Mutating a minibinder against a Chthoniobacter phosphopantetheine-binding protein

The target is a phosphopantetheine-binding protein from Chthoniobacter: MATQPIPQQGTLEQQLVQLVSERLLETQPGFNADSNLYDSGLDSMAIMQFLILIEEEYGVALPEGELTRQNFSTVRSVAGLVRARISPSA

The starting design is a minibinder of 69 residues: SLEGYSPFERELIPLVRLMRMGRASMRELEEAGASEEAKEEAKEQFLEAGKEISDEDPEGHERFLKILQ

Here is the predicted structure of the unmutated complex.
């Protein structure tokens, strides 16, 4: 718990919210999966860091065609992209 | 090519490509048993390339450094 990079418990959205708040952005109280990431400080460099963390934690690399402003607006949108790559048969 | 991409993607995609190339290079250095000095030199080279791409974002530059550490 205290030493893990992110918790592996909860929904993918919850895991990514925690990953963002612990390792990516300085978030405000109440930050959740629907919070606007750009309002929380997301930019191109943070997106690169986010992609690295996703690759390290889930073993997936999001293709360039999915790296749009809209897709990175919230954790929920990013979780959808990651979920599709973890379990494409679902 | 970056045809059809918005200004956002035109900035982001080259950085993502550089980041992925840099990480692959770091992996190759690890597999070859490279010294810490050689790995630091490689990080500096990718950092310098990142400056060239994101020249107008000085805070982004420092965070790019952290990504490669």
């Amino acid at each position: 718990m205290a030493t893990q990079p992110i918790p592996q418990q909860g929904t993918l959205e919850q895991q990514l919210v925690q990953l963002v708040s612990e390792r990516l952005l300085e978030t405000q109280p109440g930050f959740n999966a629907d919070s606007n990431l750009y309002d929380s400080g997301l930019d191109s460099m943070a997106i690169m860091q986010f992609l690295i963390l996703i690759e390290e934690e889930y073993g997936v690399a999001l293709p360039e065609g999915e790296l749009t402003r809209q897709n990175f607006s919230t954790v929920r949108s990013v979780a959808g992209l990651v979920r599709a790559r973890i379990s494409p048969s679902a | 090519s970056l045809e059809g991409y918005s200004p956002f993607e035109r900035e982001l995609i080259p950085l993502v490509r550089l980041m992925r190339m840099g990480r692959a290079s770091m992996r190759e250095l690890e597999e070859a048993g490279a010294s810490e000095e050689a790995k630091e030199e490689a990080k500096e080279q990718f950092l310098e390339a990142g400056k060239e791409i994101s020249d107008e974002d000085p805070e982004g530059h420092e965070r790019f450094l952290k990504i490669l550490q």

All structures and binding outcomes here are computed predictions, and none has been measured experimentally.

The first candidate is Y5R+P14L+G60K. In the starting binder, Tyr5 in a loop and Pro14 in helix 1 make no lasting contact with the target, while Gly60 in helix 3 just grazes target Met45. With these mutations, binding is predicted to improve, and this becomes the working design. Arg5 hydrogen-bonds to the backbone of target Glu64 and Leu67, Lys60 lies against Met45, and Leu14 stays off the interface. Binder Phe8 also gains target Asp43 and Ser44. The new contacts plausibly help, but no single mutation can take the credit.

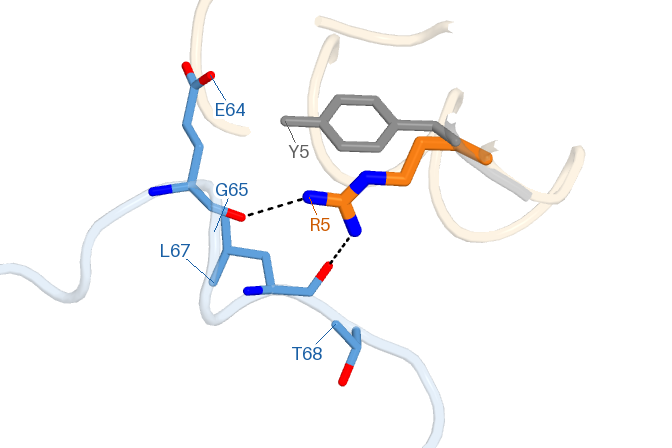
Y5R, with the old side chain in gray, the new one in orange, and target Glu64, Gly65, Leu67 and Thr68 in blue. Throughout, dashed lines are the polar contacts of just the one model drawn; the discussion ignores those that don't recur across predictions.

L12N changes a helix 1 leucine that sits against target Ser44, Ile47 and Leu67. This variant is predicted to bind far worse, and is dropped. Asn12 hydrogen-bonds to the Leu67 backbone, but binder Arg5 and Glu9 lose their own bonds to the target backbone. A small polar amide is probably a poor substitute for leucine on this largely nonpolar patch.

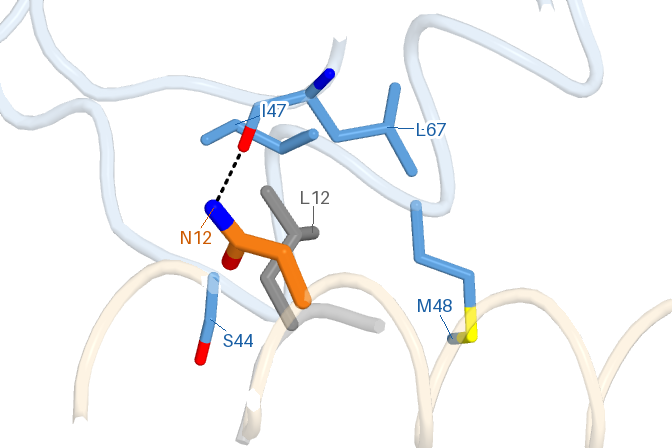
L12N with target Ser44, Ile47, Met48 and Leu67.

F8L replaces the helix 1 ring that contacts target Tyr38, Asp43, Ser44, Ile47 and Arg69. Judged against the working design, it weakens predicted binding, so Phe8 stays. Leu8 has no persistent partner on the target, which suggests that hydrophobicity is insufficient here without the ring's reach and broad face.

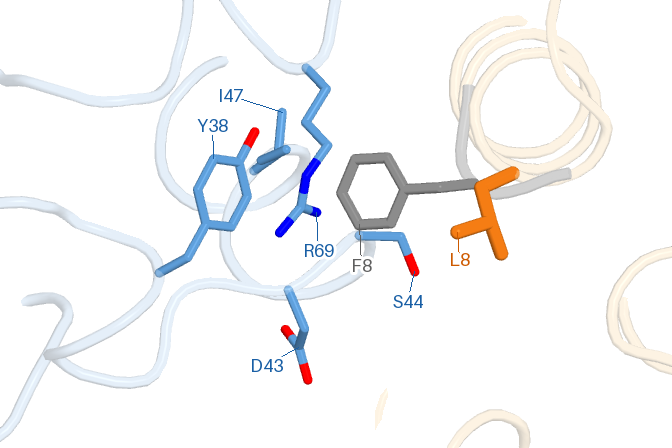
F8L among target Tyr38, Asp43, Ser44, Ile47 and Arg69.

E9K reverses the charge of a helix 1 glutamate that rests on target Thr68 and hydrogen-bonds to the backbone of target Arg69. The takeaway is that modelled binding deteriorates, and Glu9 is retained. Lys9 only brushes target Leu67 and Thr68, and binder Arg5 loses its backbone hydrogen bonds. Lysine cannot accept a hydrogen bond as a carboxylate does, which may loosen this end of the interface.

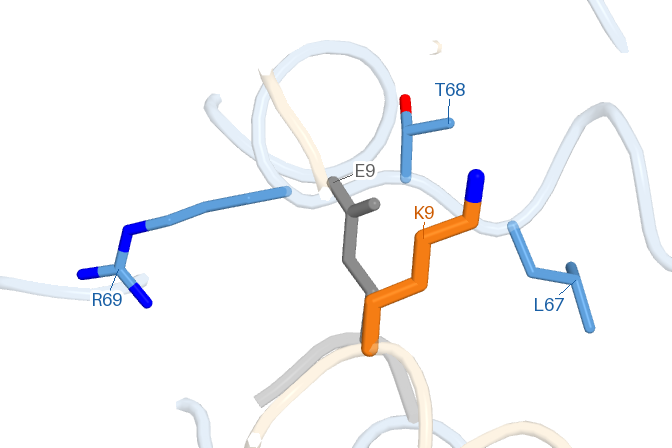
E9K beside target Leu67, Thr68 and Arg69.

Farther along helix 1, R20M replaces an arginine that forms a salt bridge with target Glu55 and a hydrogen bond to the backbone of target Leu62. The computed verdict is roughly neutral, and the working design stands. Met20 holds no steady contact, but binder Arg23 now pairs with Glu55, perhaps making up for the loss.

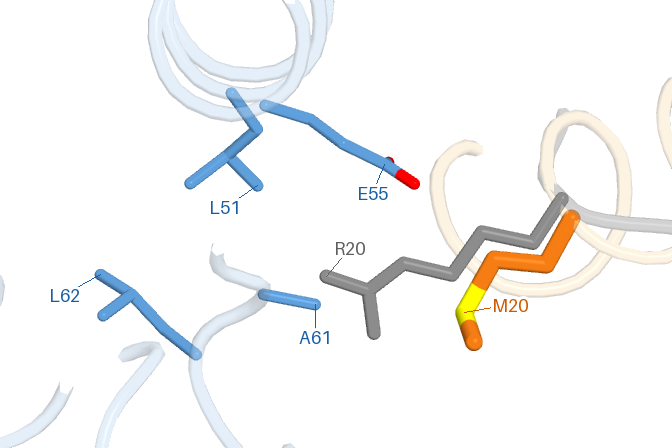
R20M with target Leu51, Glu55, Ala61 and Leu62.

V16E puts a carboxylate where a helix 1 valine meets target Leu51 and Leu67. If it were adopted, binding would be expected to stay about the same; Val16 is kept. Glu16 lies against target Met48 and Leu67, close to the like charge of target Glu64. Binder Leu12 gains Met48, while binder Phe8, Arg17 and Arg20 give up some contact. The contacts do not readily explain why this is tolerated.

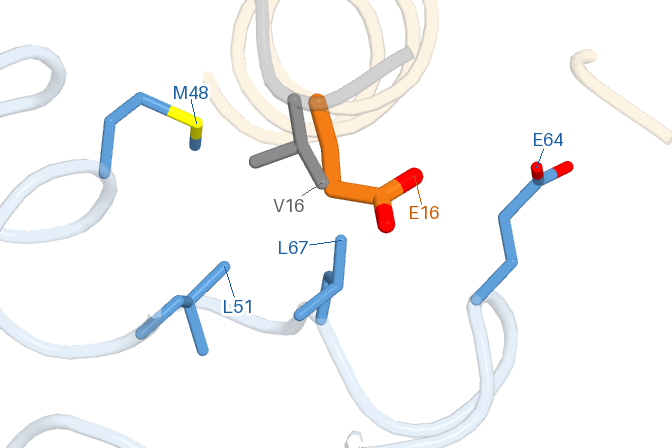
V16E near target Met48, Leu51, Glu64 and Leu67.

L15I+R17Y+R23K falls entirely within helix 1. On the target, the binder's Leu15 touches Met45, its Arg17 forms a salt bridge with Glu64, and its Arg23 leans on Ile52 while pairing with Glu56. This variant binds worse in the prediction and is set aside. Ile15 reaches target Met45 and Met48, and binder Ser1 gains a backbone hydrogen bond to Glu64, but Tyr17 disengages and Lys23 only skims Ile52. Losing the salt bridges is a plausible cause, though the mutations cannot be separated.

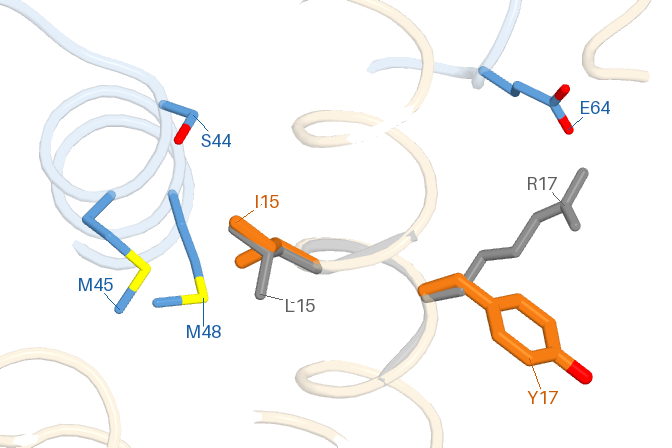
L15I and R17Y with target Ser44, Met45, Met48 and Glu64.

L12H substitutes an imidazole for the leucine side chain lying against target Ser44, Ile47 and Leu67. Relative to the working design, predicted binding is greatly diminished, and Leu12 stays. The binder cannot be placed reliably, so there are no new contacts to interpret. Taken with L12N, this suggests that the site tolerates polar side chains poorly.

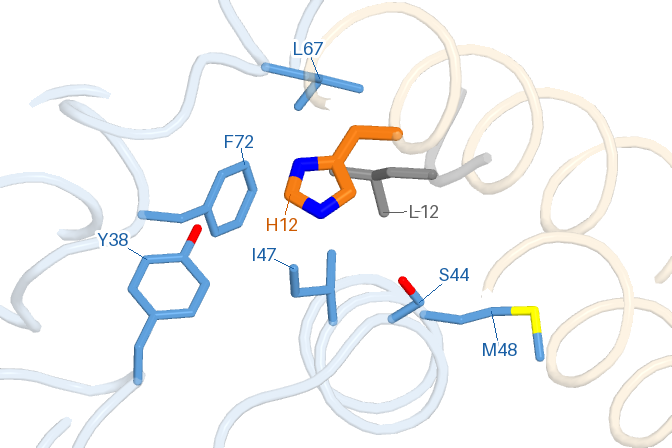
L12H with target Tyr38, Ser44, Ile47, Met48, Leu67 and Phe72.

L12M tries a flexible thioether at the same position, where leucine meets target Ser44, Ile47 and Leu67. Here predicted binding holds about steady, and the working design is unchanged. Met12 keeps Ile47 and Leu67 and adds target Thr68, while binder Leu15 picks up Ser44. Nonpolar bulk seems to matter more here than leucine's exact shape.

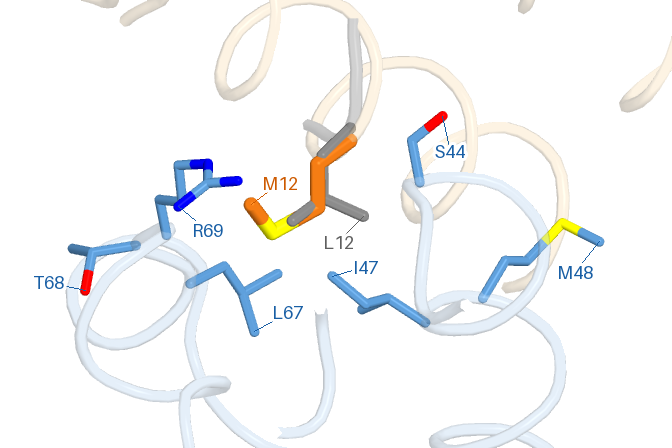
L12M among target Ser44, Ile47, Met48, Leu67, Thr68 and Arg69.

M19I alters a helix 1 methionine in contact with target Met48 and Ile52. The predicted verdict is stabilizing for binding, and M19I joins the working design. Ile19 has the same partners, and binder Ile67 loses Met48, so the contacts alone do not explain the gain. Possibly the stiffer, branched side chain gives up less freedom when it settles onto the same surface.

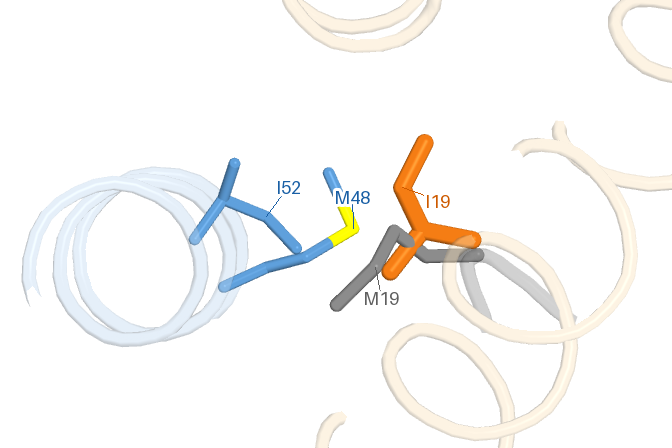
M19I against target Met48 and Ile52.

I13V trims a carbon from a helix 1 isoleucine that touches target Glu64 and Leu67. With this mutation, binding would be expected to change little, and it is not carried forward. Val13 keeps Glu64 but no longer reaches Leu67, so that particular contact appears dispensable.

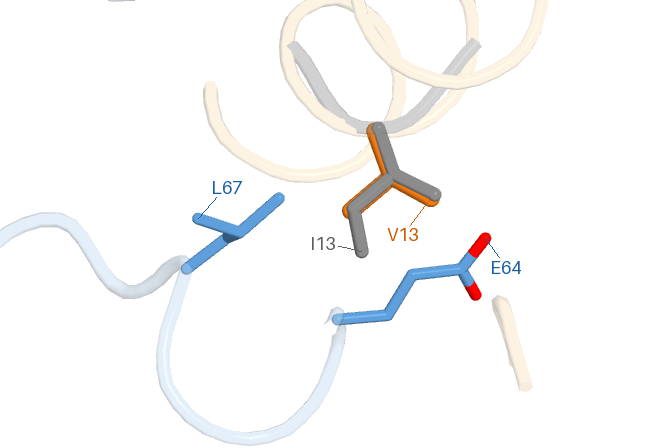
I13V beside target Glu64 and Leu67.

E9W puts an indole in place of the carboxylate at target Thr68 and the Arg69 backbone. The variant is modelled as a weaker binder and is discarded. Trp9 spreads over target Ile47, Leu67, Thr68, Arg69 and Phe72, but the backbone hydrogen bond is gone. Binder Phe8 also loses Arg69, and binder Glu11 lets go of target Ser44. Covering more surface apparently does not repay those losses.

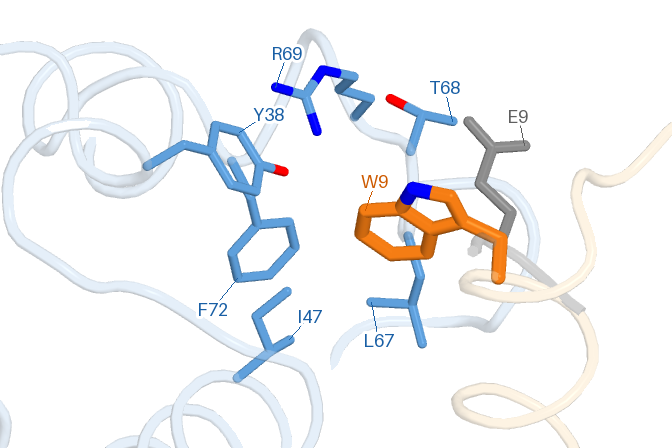
E9W with target Tyr38, Ile47, Leu67, Thr68, Arg69 and Phe72.

I13T brings a hydroxyl to the spot where isoleucine meets target Glu64 and Leu67. Compared with the working design, it reduces predicted binding, so Ile13 remains. Thr13 retains only Glu64, and packing shifts elsewhere, notably around target Met48. Since the similarly sized valine also lost Leu67 without evident cost, threonine's polarity is the likelier problem.

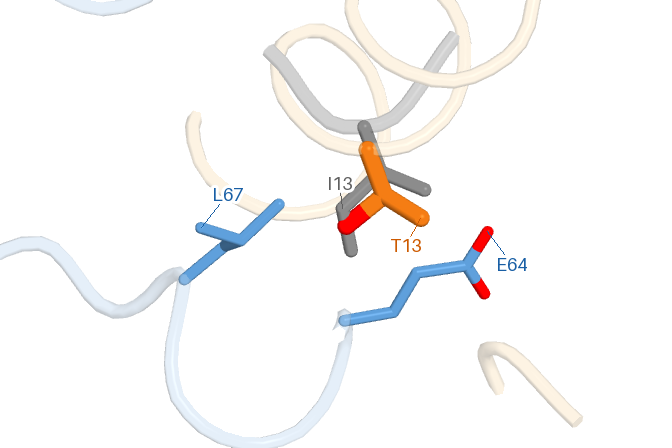
I13T beside target Glu64 and Leu67.

Next comes L15I+G50H+S54V. Binder Leu15 now rests on target Ser44, binder Gly50 in helix 2 has no lasting contact, and binder Ser54 in a loop grazes target Met45. The upshot is that computed binding deteriorates, and the set is rejected. Ile15 shifts to target Met45 and Met48, while neither His50 nor Val54 engages. Binder Glu11 loses its hydrogen bond to Ser44, and binder Ile19 and Phe64 lose target Ile52 and Met48, respectively. That disturbance may be responsible, but it cannot be pinned on one mutation.

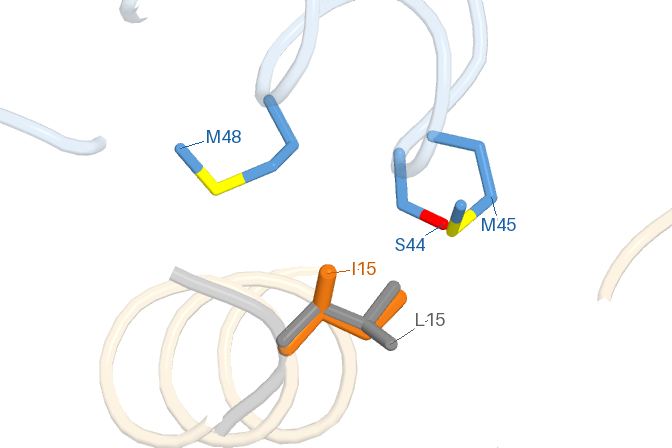
L15I with target Ser44, Met45 and Met48.

E9T shortens the residue that contacts target Thr68 and hydrogen-bonds to the Arg69 backbone. The modelled verdict is strongly destabilizing for binding, and Glu9 stays. Thr9 bonds to the backbone of target Leu67 instead, and binder Arg5 loses its bonds to target Glu64 and Leu67. Lysine, tryptophan and threonine all forfeit the Arg69 hydrogen bond, which points to a need for glutamate's length and accepting oxygens.

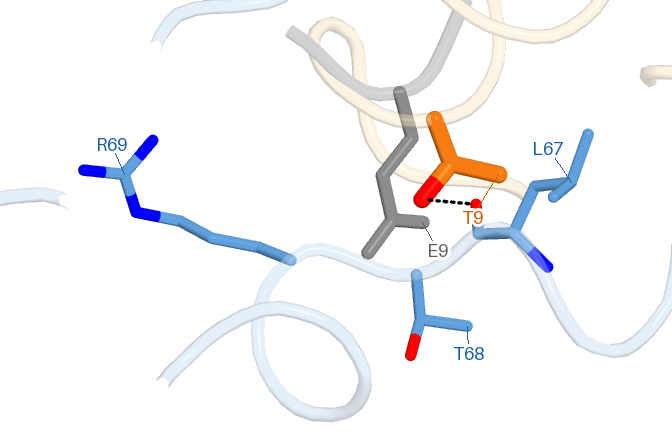
E9T near target Leu67, Thr68 and Arg69.

F8N+E11I+L12N changes a cluster on helix 1. Binder Phe8 contacts target Asp43, Ser44, Ile47 and Arg69, binder Glu11 hydrogen-bonds to Ser44, and binder Leu12 covers target Ser44, Ile47 and Leu67. If these mutations were made together, binding would be expected to suffer severely, so the working design stands. The model finds no dependable arrangement for the complex. The result fits a loss of nonpolar packing, though L12N was already very costly alone and the others' share is unknown.

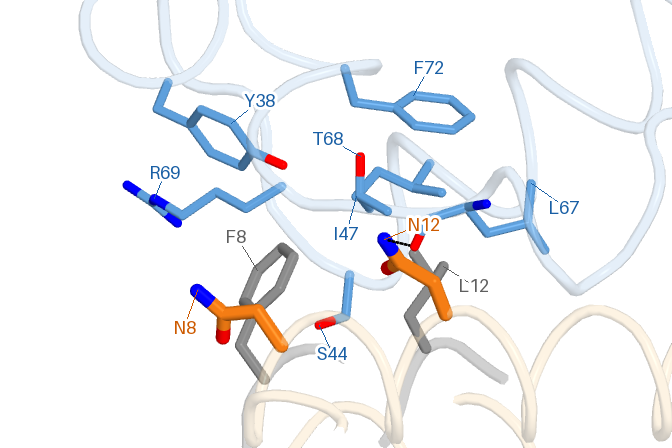
L12N and F8N with target Tyr38, Ser44, Ile47, Leu67, Thr68, Arg69 and Phe72.

F8P substitutes proline for the phenylalanine lying over target Asp43, Ser44, Ile47 and Arg69. This variant is predicted to bind worse and is not kept. Pro8 makes no sustained contact, binder Glu11 loses Ser44, and binder Leu12 loses target Leu67. As with leucine, the missing aromatic ring is the simplest explanation.

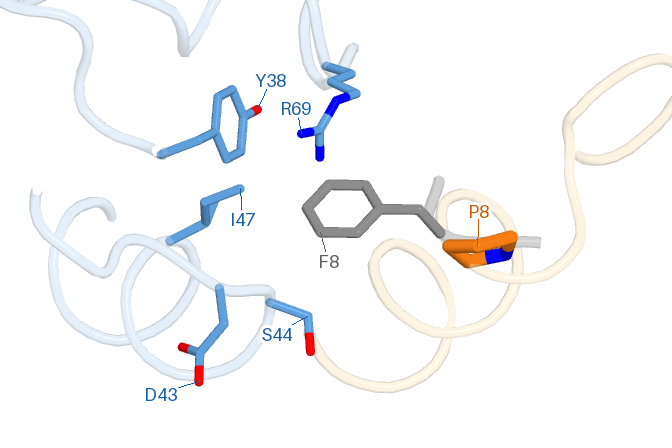
F8P among target Tyr38, Asp43, Ser44, Ile47 and Arg69.

G50H, on its own, adds a side chain at the helix 2 glycine that has no steady target partner. Judged against the working design, it improves predicted binding and is carried forward. His50 settles against target Met45, which binder Phe64 releases. The ring probably gives that methionine a better surface to rest on. In the earlier combination His50 made no such contact, so L15I, S54V or both seem to have masked its benefit.

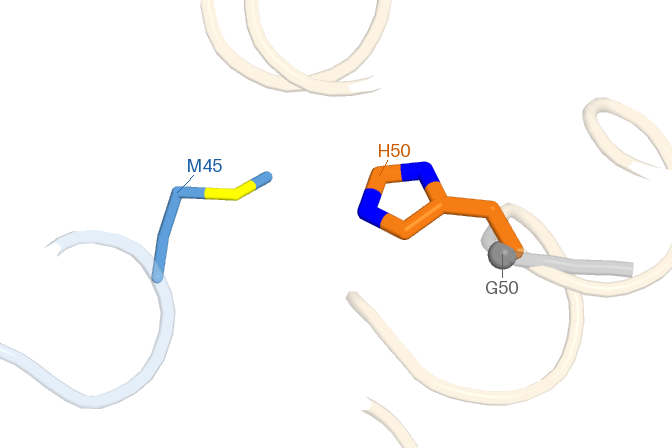
G50H beside target Met45.

The best design overall carries Y5R+P14L+M19I+G50H+G60K. It is predicted to bind far better than the start, with a confidently modelled interface.

Its sequence is: SLEGRSPFERELILLVRLIRMGRASMRELEEAGASEEAKEEAKEQFLEAHKEISDEDPEKHERFLKILQ

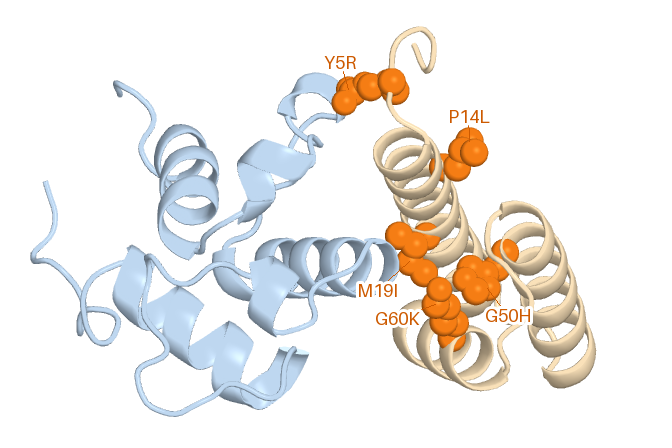
The whole final complex, with the target in pale blue, the binder in pale orange, and side chains that differ from the start as orange spheres.

The predictions favor a binder whose first helix lays nonpolar side chains across target Ile47, Met48, Ile52 and Leu67. On the binder, that means phenylalanine at position 8, leucine or methionine at 12, isoleucine or valine at 13, and isoleucine over methionine at 19. They also favor hydrogen bonds to the target backbone, from binder Glu9 to Arg69 and probably from binder Arg5 to Glu64 and Leu67. Target Met45 is best met by binder His50, with Lys60 alongside, although the lysine was never tested alone.

Binder arginines at 17, 20 and 23 complement target Glu64, Glu55 and Glu56. Position 20 accepts methionine, much as 16 accepts glutamate, but Arg17, Arg23 and Leu15 are safer kept, on the evidence of combined mutations only. What the predictions most clearly disfavor is a polar residue at 12, and to a lesser degree at 13, removing the ring at 8, or replacing Glu9, even with a residue that touches more of the target.